Researcher: A lysine on a loop of the target, a HIT family protein from Aestuariimicrobium, meets a cluster of antibody aspartates. The target sequence is: MSMEGCIFCRIVKGDVPAREVFRDDTAVAFLDLSPKSPGHTLVVPTTHTENLTSEPAGLALMADAVTTVARTITDRLGASGVTAQINSGAAAGQEVFHLHVHLIPRYQPGQSPRGGPDEMLTQLLGS

The starting antibody Fv, numbered sequentially along each chain, is: VH: QVQLVQSGAEVKKPGASVKVSCKASGYNFLESEMHWVRQAPGQGLEWMGRISPLFLITKYAPRLQDRVTMTRDTSTSTVYMELSSLRSEDTAVYYCASYWGWDLYWGQGTTVTVSS VL: DVVMTQSPLSLPVTLGQPASISCKSSQSMLDNDGFTSVNWFQQRPGQSPRRLIYQNDKRSPGVPDRFSGSGSGTDFTLKISRVEAEDVGVYYCLQSSDKFDLFGQGTRLEIK

Structure prediction before any mutation:
């Protein structure tokens, strides 16, 4: 698979803009463009791997980043829980073949933050 | 201001195809999905499909999936909806729509008339 | 085939009285993540539709609090606690999913 054809690789390189909430040597996290809830975030490894079962084992490489971002969502958006989901393979609904973890915030009734993606980004960054 | 501007009205014969354009401005075209919805005279809204311009991922209504195709041109911030094998029941106003933030923005509509 | 059925299709209401619109899907449309997403739209005469409710029960910005959404599974409801003259129009539910979206047939709300 070509790295030039992968949008998530381009986001990792900084060639395509994204609303980034986390970046280190192992992973980049950014807001989903079609969020299921306020603060819905994708975490991708900086190394290109297609899905959960591909080499290199991208989930292991970014496990600390996933945990850190999930905690950030809980602390800064007031989420009562976070659903972590990986769709591995087309049969499981994968449509972008660069491994990504969906972190989808869950809120108690009336506790969902207001605002669009820019407001969510501001809260997640803690400024 | 977010603006969605659609191509003009079309008159078609049964069996033909129609391609309607929707040009977006006032927001980042790549950061939102574009939806197509139609409304036949005196009828309700029918969702036709959506396209993610960044990923070029499309989803179509099951009833239309064999006849509808959505494409985009990132250089002009334009989405296209093509409906083939037209029938008289495809006579409708066709709308593009996009969410930006939590708001929904609509194009002005394109009337497509299919008559023999 | 999945269908979204609204009831009633025509809803004459006395000014100031409550109104309730039901939307039922023929099948559950849960995404893999367990989310259900029903939206409610209002189309006033001669205008484009606007979204009143998203994600089942959240009001869009600027929507008066007399509008509320509720429901789960296959059964969803839009309520207007006190109908005002500006509420005349057609109301649509839309169920969204990862695979496709689906509108109900619409409910025409009129003042008696």
């Amino acid at each position: 698979m070509s790295m030039e054809g992968c949008i998530f690789c381009r986001i990792v390189k900084g060639d395509v803009p994204a609303r980034e909430v986390f970046r280190d040597d192992t992973a980049v996290a950014f807001l989903d463009l079609s969020p299921k809830s306020p603060g819905h975030t994708l975490v991708v490894p900086t190394t290109h791997t297609e899905n959960l079962t591909s080499e290199p084992a991208g989930l292991a490489l970014m496990a600390d980043a996933v945990t850190t971002v999930a905690r950030t969502i809980t602390d800064r958006l007031g989420a009562s829980g976070v659903t972590a989901q990986i769709n591995s393979g087309a049969a499981a609904g994968q449509e972008v073949f660069h491994l990504h973890v969906h972190l989808i915030p869950r809120y108690q009734p009336g506790q969902s933050p207001r605002g669009g993606p820019d407001e969510m980004l501001t809260q997640l960054l803690g400024s | 201001q977010v603006q969605l501007v659609q191509s003009g009205a079309e008159v078609k014969k049964p069996g033909a195809s129609v391609k309607v354009s929707c040009k977006a401005s006032g927001y980042n075209f790549l950061e939102s999905e574009m939806h197509w919805v139609r409304q036949a005279p005196g009828q309700g809204l029918e969702w036709m499909g959506r396209i993610s311009p960044l990923f070029l991922i499309t989803k179509y209504a099951p009833r239309l999936q064999d006849r509808v195709t959505m494409t985009r041109d990132t250089s002009t911030s334009t989405v296209y909806m093509e409906l083939s094998s037209l029938r008289s029941e495809d006579t409708a106003v066709y709308y593009c729509a996009s969410y930006w933030g939590w708001d929904l923005y609509w194009g002005q509509g394109t009337t497509v008339t299919v008559s023999s | 085939d999945v269908v979204m059925t609204q009831s009633p299709l025509s809803l004459p209401v006395t000014l100031g009285q409550p109104a309730s619109i039901s939307c039922k899907s023929s099948q559950s449309m849960l995404d893999n993540d367990g989310f259900t997403s029903v939206n409610w739209f209002q189309q006033r005469p001669g205008q484009s539709p606007r979204r009143l409710i998203y994600q089942n029960d959240k009001r869009s910005p600027g929507v008066p609090d007399r509008f509320s959404g509720s429901g789960s599974g296959t059964d969803f409801t839009l309520k207007i606690s006190r109908v005002e003259a500006e509420d005349v129009g057609v109301y649509y539910c839309l169920q969204s999913s990862d695979k496709f979206d689906l509108f109900g047939q619409g409910t025409r709300l009129e003042i008696k």

How does it sit?

Modeller: Light-chain Asp31, Asp33 and Asp98 form salt bridges with that lysine, Lys36, while heavy-chain Leu54 and Phe55 cover the target's Ile7. All structures and outcomes here are computed predictions, with nothing measured at the bench.

Researcher: What does heavy-chain F55Y + W102F do?

Modeller: It ranks better and becomes the reference, our running best. Tyr55 keeps the target's Ile7 and Phe8 and trades Val96 for Leu33. Phe102 loses tryptophan's hydrogen bond to the Gly115 backbone but lies against Pro35, Gly116 and Pro117. Aromatic rings suit prolines, though either swap could be responsible.

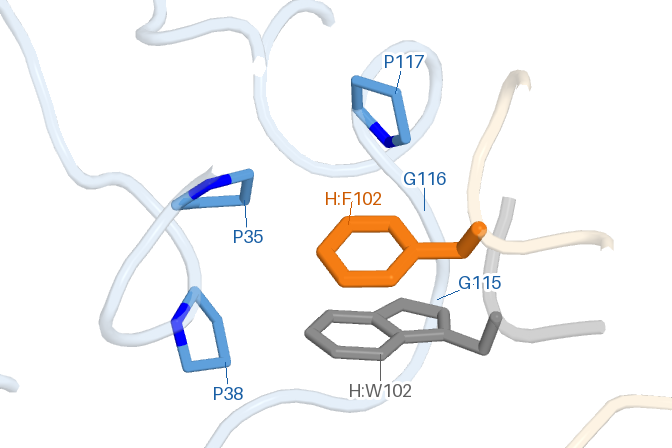
Heavy-chain W102F near Pro35, Gly115 and Pro117, with the old side chain gray, the new one orange and target residues blue. The close-ups each come from a single predicted structure, whose polar contacts are dashed; the text follows the consensus of the predictions, so the two can differ.

Researcher: And heavy-chain N28T with light-chain D31N + V38N?

Modeller: That variant ranks worse. Neutral Asn31 only grazes Lys36, and light-chain Asp33 loses its backbone hydrogen bond to the target's Gln85. Positions 28 and 38 have little or no contact, so the lost salt bridge is the likeliest cause.

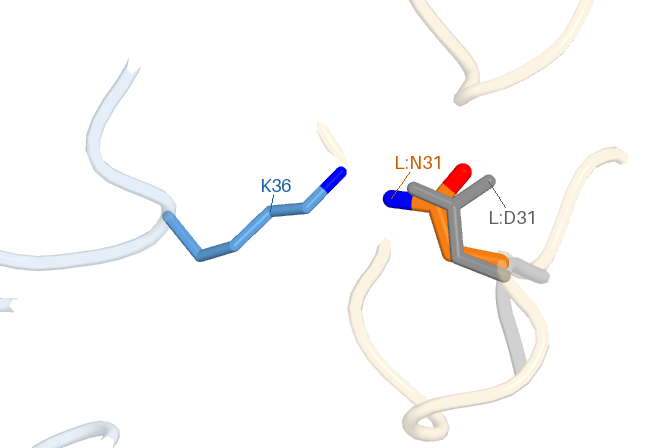
Light-chain D31N beside the target's Lys36.

Researcher: Heavy-chain I57W with light-chain F35L?

Modeller: It ranks far worse, with no reliable placement. In the reference, Ile57 rests on the target's Glu95, and Phe35 on Lys36, Ser37, Ile104 and Arg106. Tryptophan may crowd the first spot, or leucine fit the second poorly.

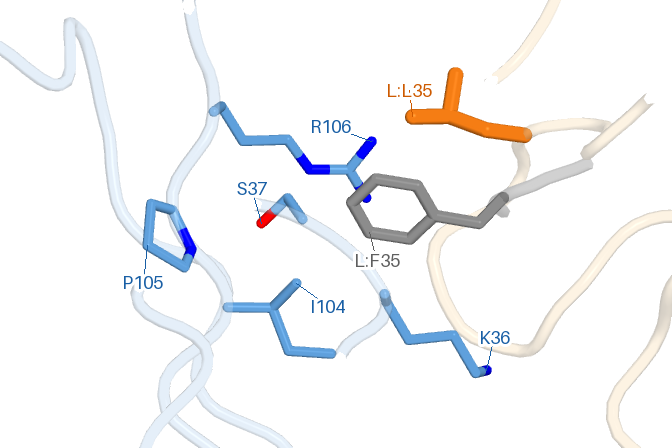
Light-chain F35L laid onto the reference pose, near Lys36, Ile104 and Arg106.

Researcher: What about heavy-chain E33P with light-chain Y54A?

Modeller: The pair ranks worse. Glu33 hydrogen-bonds to the target's Ser34, which proline's side chain cannot do. That loss may outweigh heavy-chain Glu31's added packing on the target's Leu33. Position 54 has no lasting contact either way.

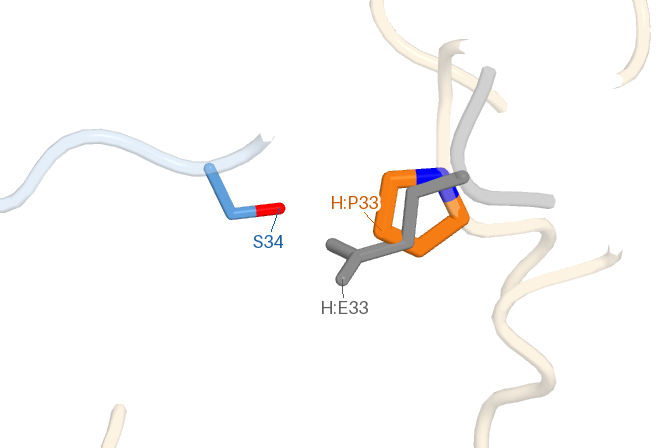
Heavy-chain E33P beside the target's Ser34.

Researcher: Light-chain D31L + R59K?

Modeller: This ranks far worse, and the binding pose is uncertain. Leucine cannot replace Asp31's salt bridge to Lys36. Arg59 has no stable contact in the reference, so suspicion falls on position 31.

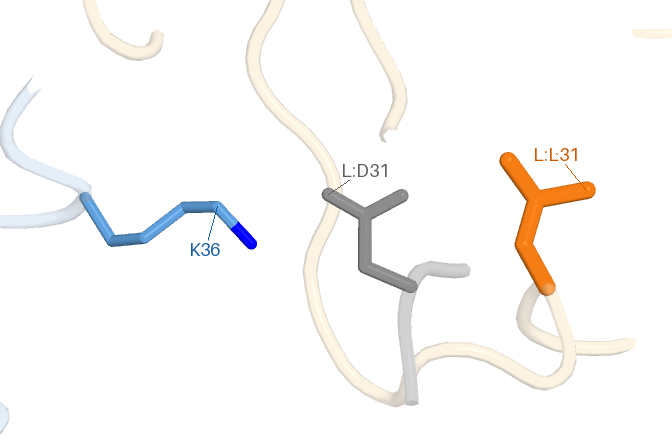
Light-chain D31L laid onto the reference pose beside Lys36.

Researcher: How does light-chain D31E + D33Q + F35W fare?

Modeller: It ranks far worse, again without a dependable pose. All these positions touch Lys36 in the reference. Lengthening one acid, neutralizing another and enlarging the ring may together spoil the fit around it.

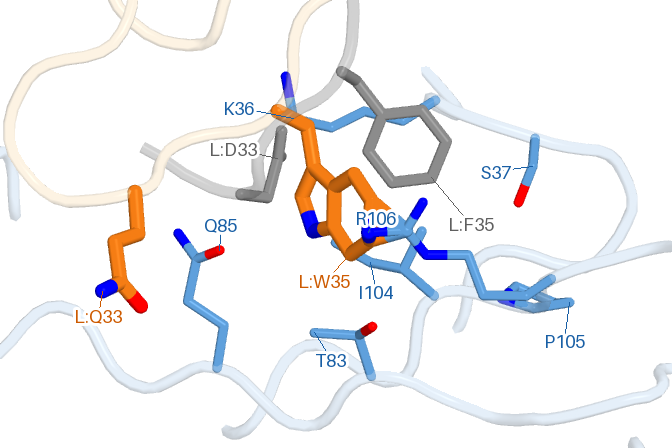
Light-chain F35W and D33Q near Lys36, Gln85, Ile104 and Arg106.

Researcher: And heavy-chain L30K with light-chain D31E + D33E?

Modeller: The variant ranks far worse. The antibody shifts, neither glutamate holds the target, and Lys30 loses leucine's faint touch on the target's Leu33. Heavy-chain Leu54 also leaves Ile7. The acids keep their charge, so side-chain length may matter too.

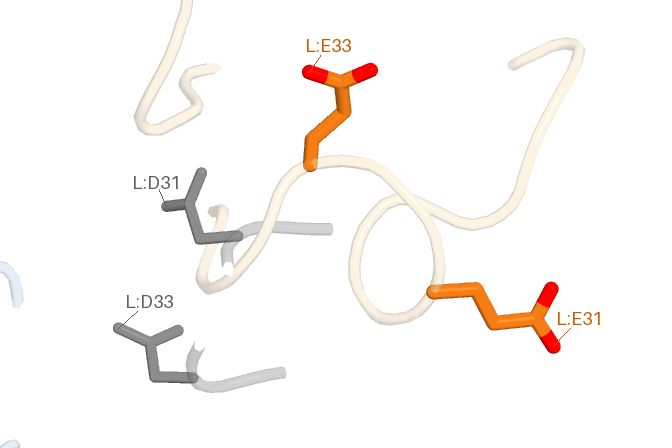
Light-chain D33E and D31E, with the old binder laid onto the new pose and no target residue close enough to draw.

Researcher: Heavy-chain Y55V + K59H?

Modeller: That ranks worse. Val55 keeps the target's Ile7 and reaches Val96, but gives up Phe8 and Leu33. His59 offers Glu95 a hydrogen bond where lysine makes a salt bridge. Reduced nonpolar cover and weaker charge pairing could both contribute.

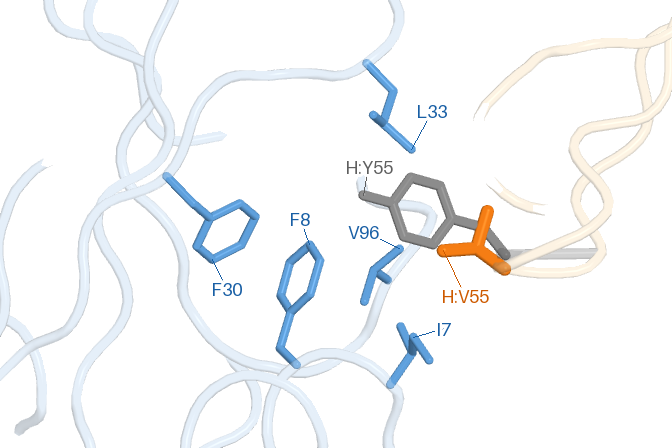
Heavy-chain Y55V among Ile7, Phe8, Leu33 and Val96.

Researcher: What happens with heavy-chain L54P and light-chain F35S + Y54R?

Modeller: Together they rank far worse, leaving no trustworthy pose. Leu54 normally nestles against the target's Ile7, Val16 and Leu33, and proline may distort its loop. Serine removes the ring lying on Ile104 and Arg106, while arginine adds charge where tyrosine has no regular contact.

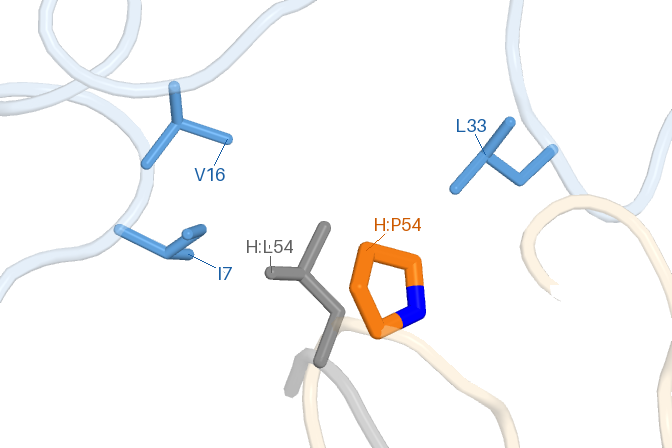
Heavy-chain L54P with Ile7, Val16 and Leu33.

Researcher: Heavy-chain I57Y with light-chain D31S?

Modeller: It ranks far worse. Tyr57 keeps the target's Glu95 and adds Val96, but Ser31 merely brushes Lys36, and light-chain Gln55 loses a hydrogen bond to the target's Pro35 backbone. Extra packing apparently cannot make up for those losses.

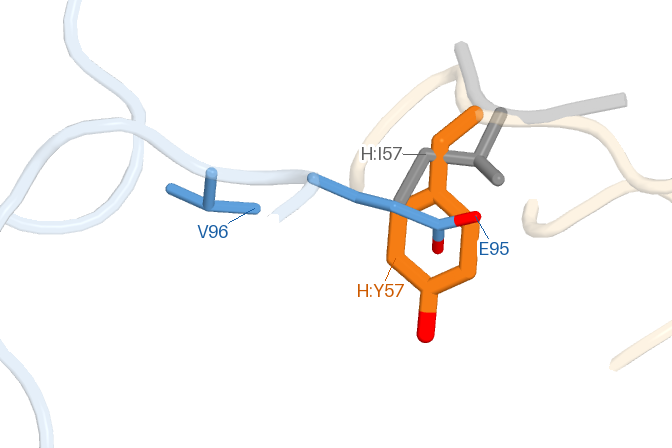
Heavy-chain I57Y beside Glu95 and Val96.

Researcher: And heavy-chain E31D + L54N with light-chain Y54D?

Modeller: This combination ranks far worse. Polar Asn54 keeps only the target's Leu33, abandoning Ile7 and Val16, which plausibly hurts. Heavy-chain position 31 still skims Arg19 and Leu33, and light-chain position 54 stays unengaged. Light-chain Gln55 again loses its bond to Pro35.

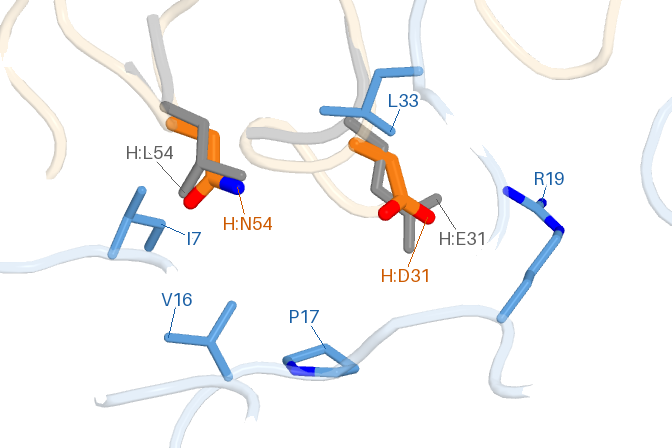
Heavy-chain L54N and E31D near Ile7, Val16, Arg19 and Leu33.

Researcher: Heavy-chain N28T + T58I + Y99K?

Modeller: It ranks better and is carried forward as the reference. Thr28 grazes the target's Arg19 instead of Pro17, while positions 58 and 99 make no consistent contact. Heavy-chain Glu31 gains packing on Leu33, and Phe102 trades Gly116 for Ser37. These small shifts don't clearly explain the gain.

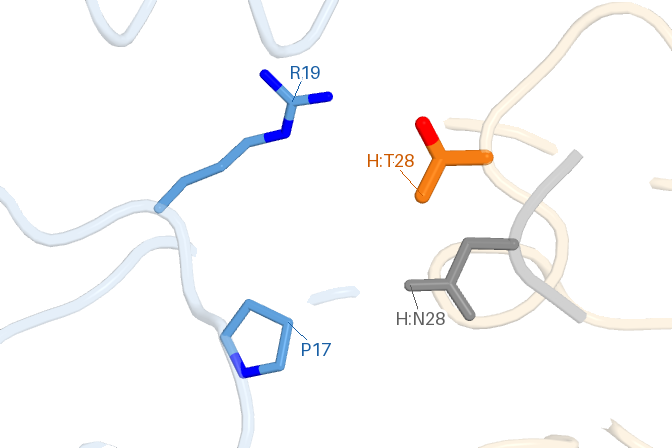
Heavy-chain N28T near Pro17 and Arg19.

Researcher: What about heavy-chain L54Y + I57S?

Modeller: That pair ranks far worse. Tyr54 exchanges the target's Val16 for Ile11, and Ser57 adds a hydrogen bond to Glu95. Neighboring Tyr55 slips from Ile7 to Val96, and light-chain Asp33 stops packing against Lys36. The larger ring may displace its neighbor, but the contacts hardly explain so large a drop.

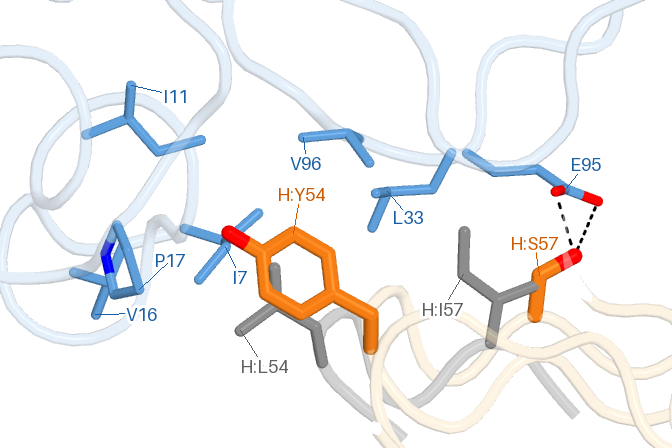
Heavy-chain L54Y and I57S near Ile7, Ile11, Val16 and Glu95.

Researcher: Light-chain F35M + S60D?

Modeller: The variant ranks better and takes over as the reference. Met35 gives up phenylalanine's packing and only grazes Arg106, while position 60 stays out of contact. Light-chain Asp33 moves its salt bridge from Lys36 to Arg106, and Asn32 gains a hydrogen bond to the target's Asn87. Flexible methionine may permit this rearrangement, though neither swap is tested alone.

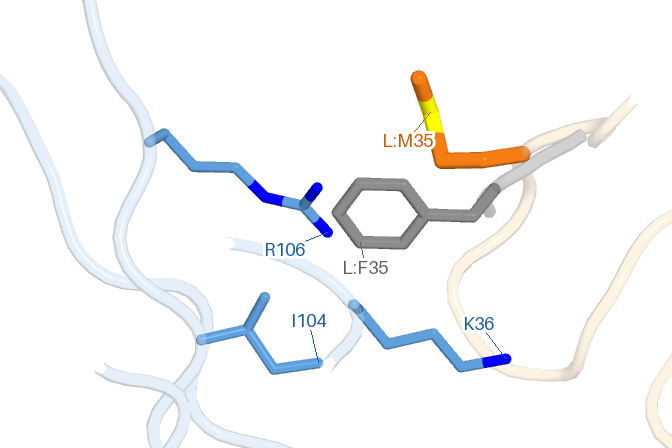
Light-chain F35M near Lys36, Ile104 and Arg106.

Researcher: And heavy-chain F102W with light-chain S37N?

Modeller: It ranks better, so both swaps stay. Trp102 keeps phenylalanine's packing along the target's Pro35 to Pro38 and adds Gly115, including a backbone-to-backbone hydrogen bond. Heavy-chain Lys99 now hydrogen-bonds to the Pro35 backbone, although light-chain Asn32 loses its bonds to Asn87 and Ala92. Position 37 of the light chain makes no lasting contact, so the broader ring is the more direct explanation.

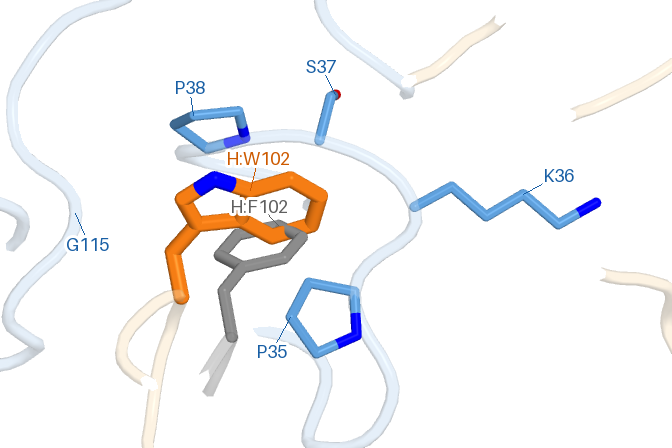
Heavy-chain F102W against Pro35, Lys36, Ser37, Pro38 and Gly115.

Researcher: Which design is best overall?

Modeller: That last one, which ranks far better than the start and has a confidently predicted interface. It carries heavy-chain N28T + F55Y + T58I + Y99K and light-chain F35M + S37N + S60D, with heavy-chain Trp102 restored. Its sequence is: VH: QVQLVQSGAEVKKPGASVKVSCKASGYTFLESEMHWVRQAPGQGLEWMGRISPLYLIIKYAPRLQDRVTMTRDTSTSTVYMELSSLRSEDTAVYYCASKWGWDLYWGQGTTVTVSS VL: DVVMTQSPLSLPVTLGQPASISCKSSQSMLDNDGMTNVNWFQQRPGQSPRRLIYQNDKRDPGVPDRFSGSGSGTDFTLKISRVEAEDVGVYYCLQSSDKFDLFGQGTRLEIK

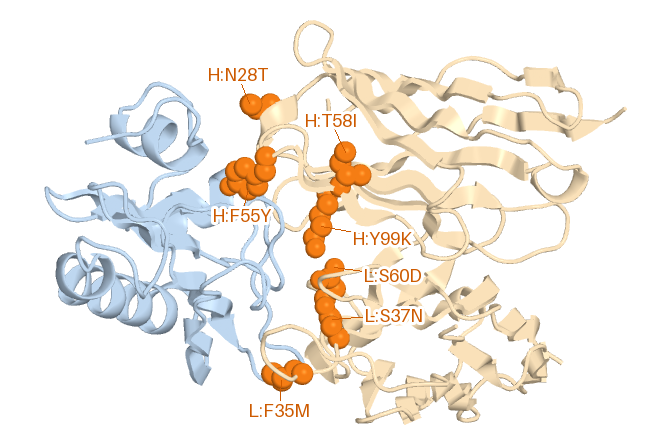
The final complex, with the target pale blue, the binder pale orange and side chains differing from the start as orange spheres.

Researcher: So what does this target want from a binder?

Modeller: The predictions favor light-chain aspartates at 31 and 98 for Lys36, and at 33 for Arg106. On the heavy chain, they favor Leu54 and Tyr55 over the nonpolar patch around Ile7, Ile57 and Lys59 against Glu95, Glu31 and Glu33 for Arg19 and Ser34, and an aromatic at 102 along the Pro35 loop. Light-chain Tyr54, initially idle, ends up against Ser37, Pro38 and Ser112.

They disfavor neutralizing or lengthening light-chain Asp31 and Asp33, and replacing heavy-chain Leu54 or Ile57. At light-chain 35, methionine is accommodated, whereas variants with leucine, serine or tryptophan rank far worse. Because the swaps all come in combinations, each single-position preference remains an inference.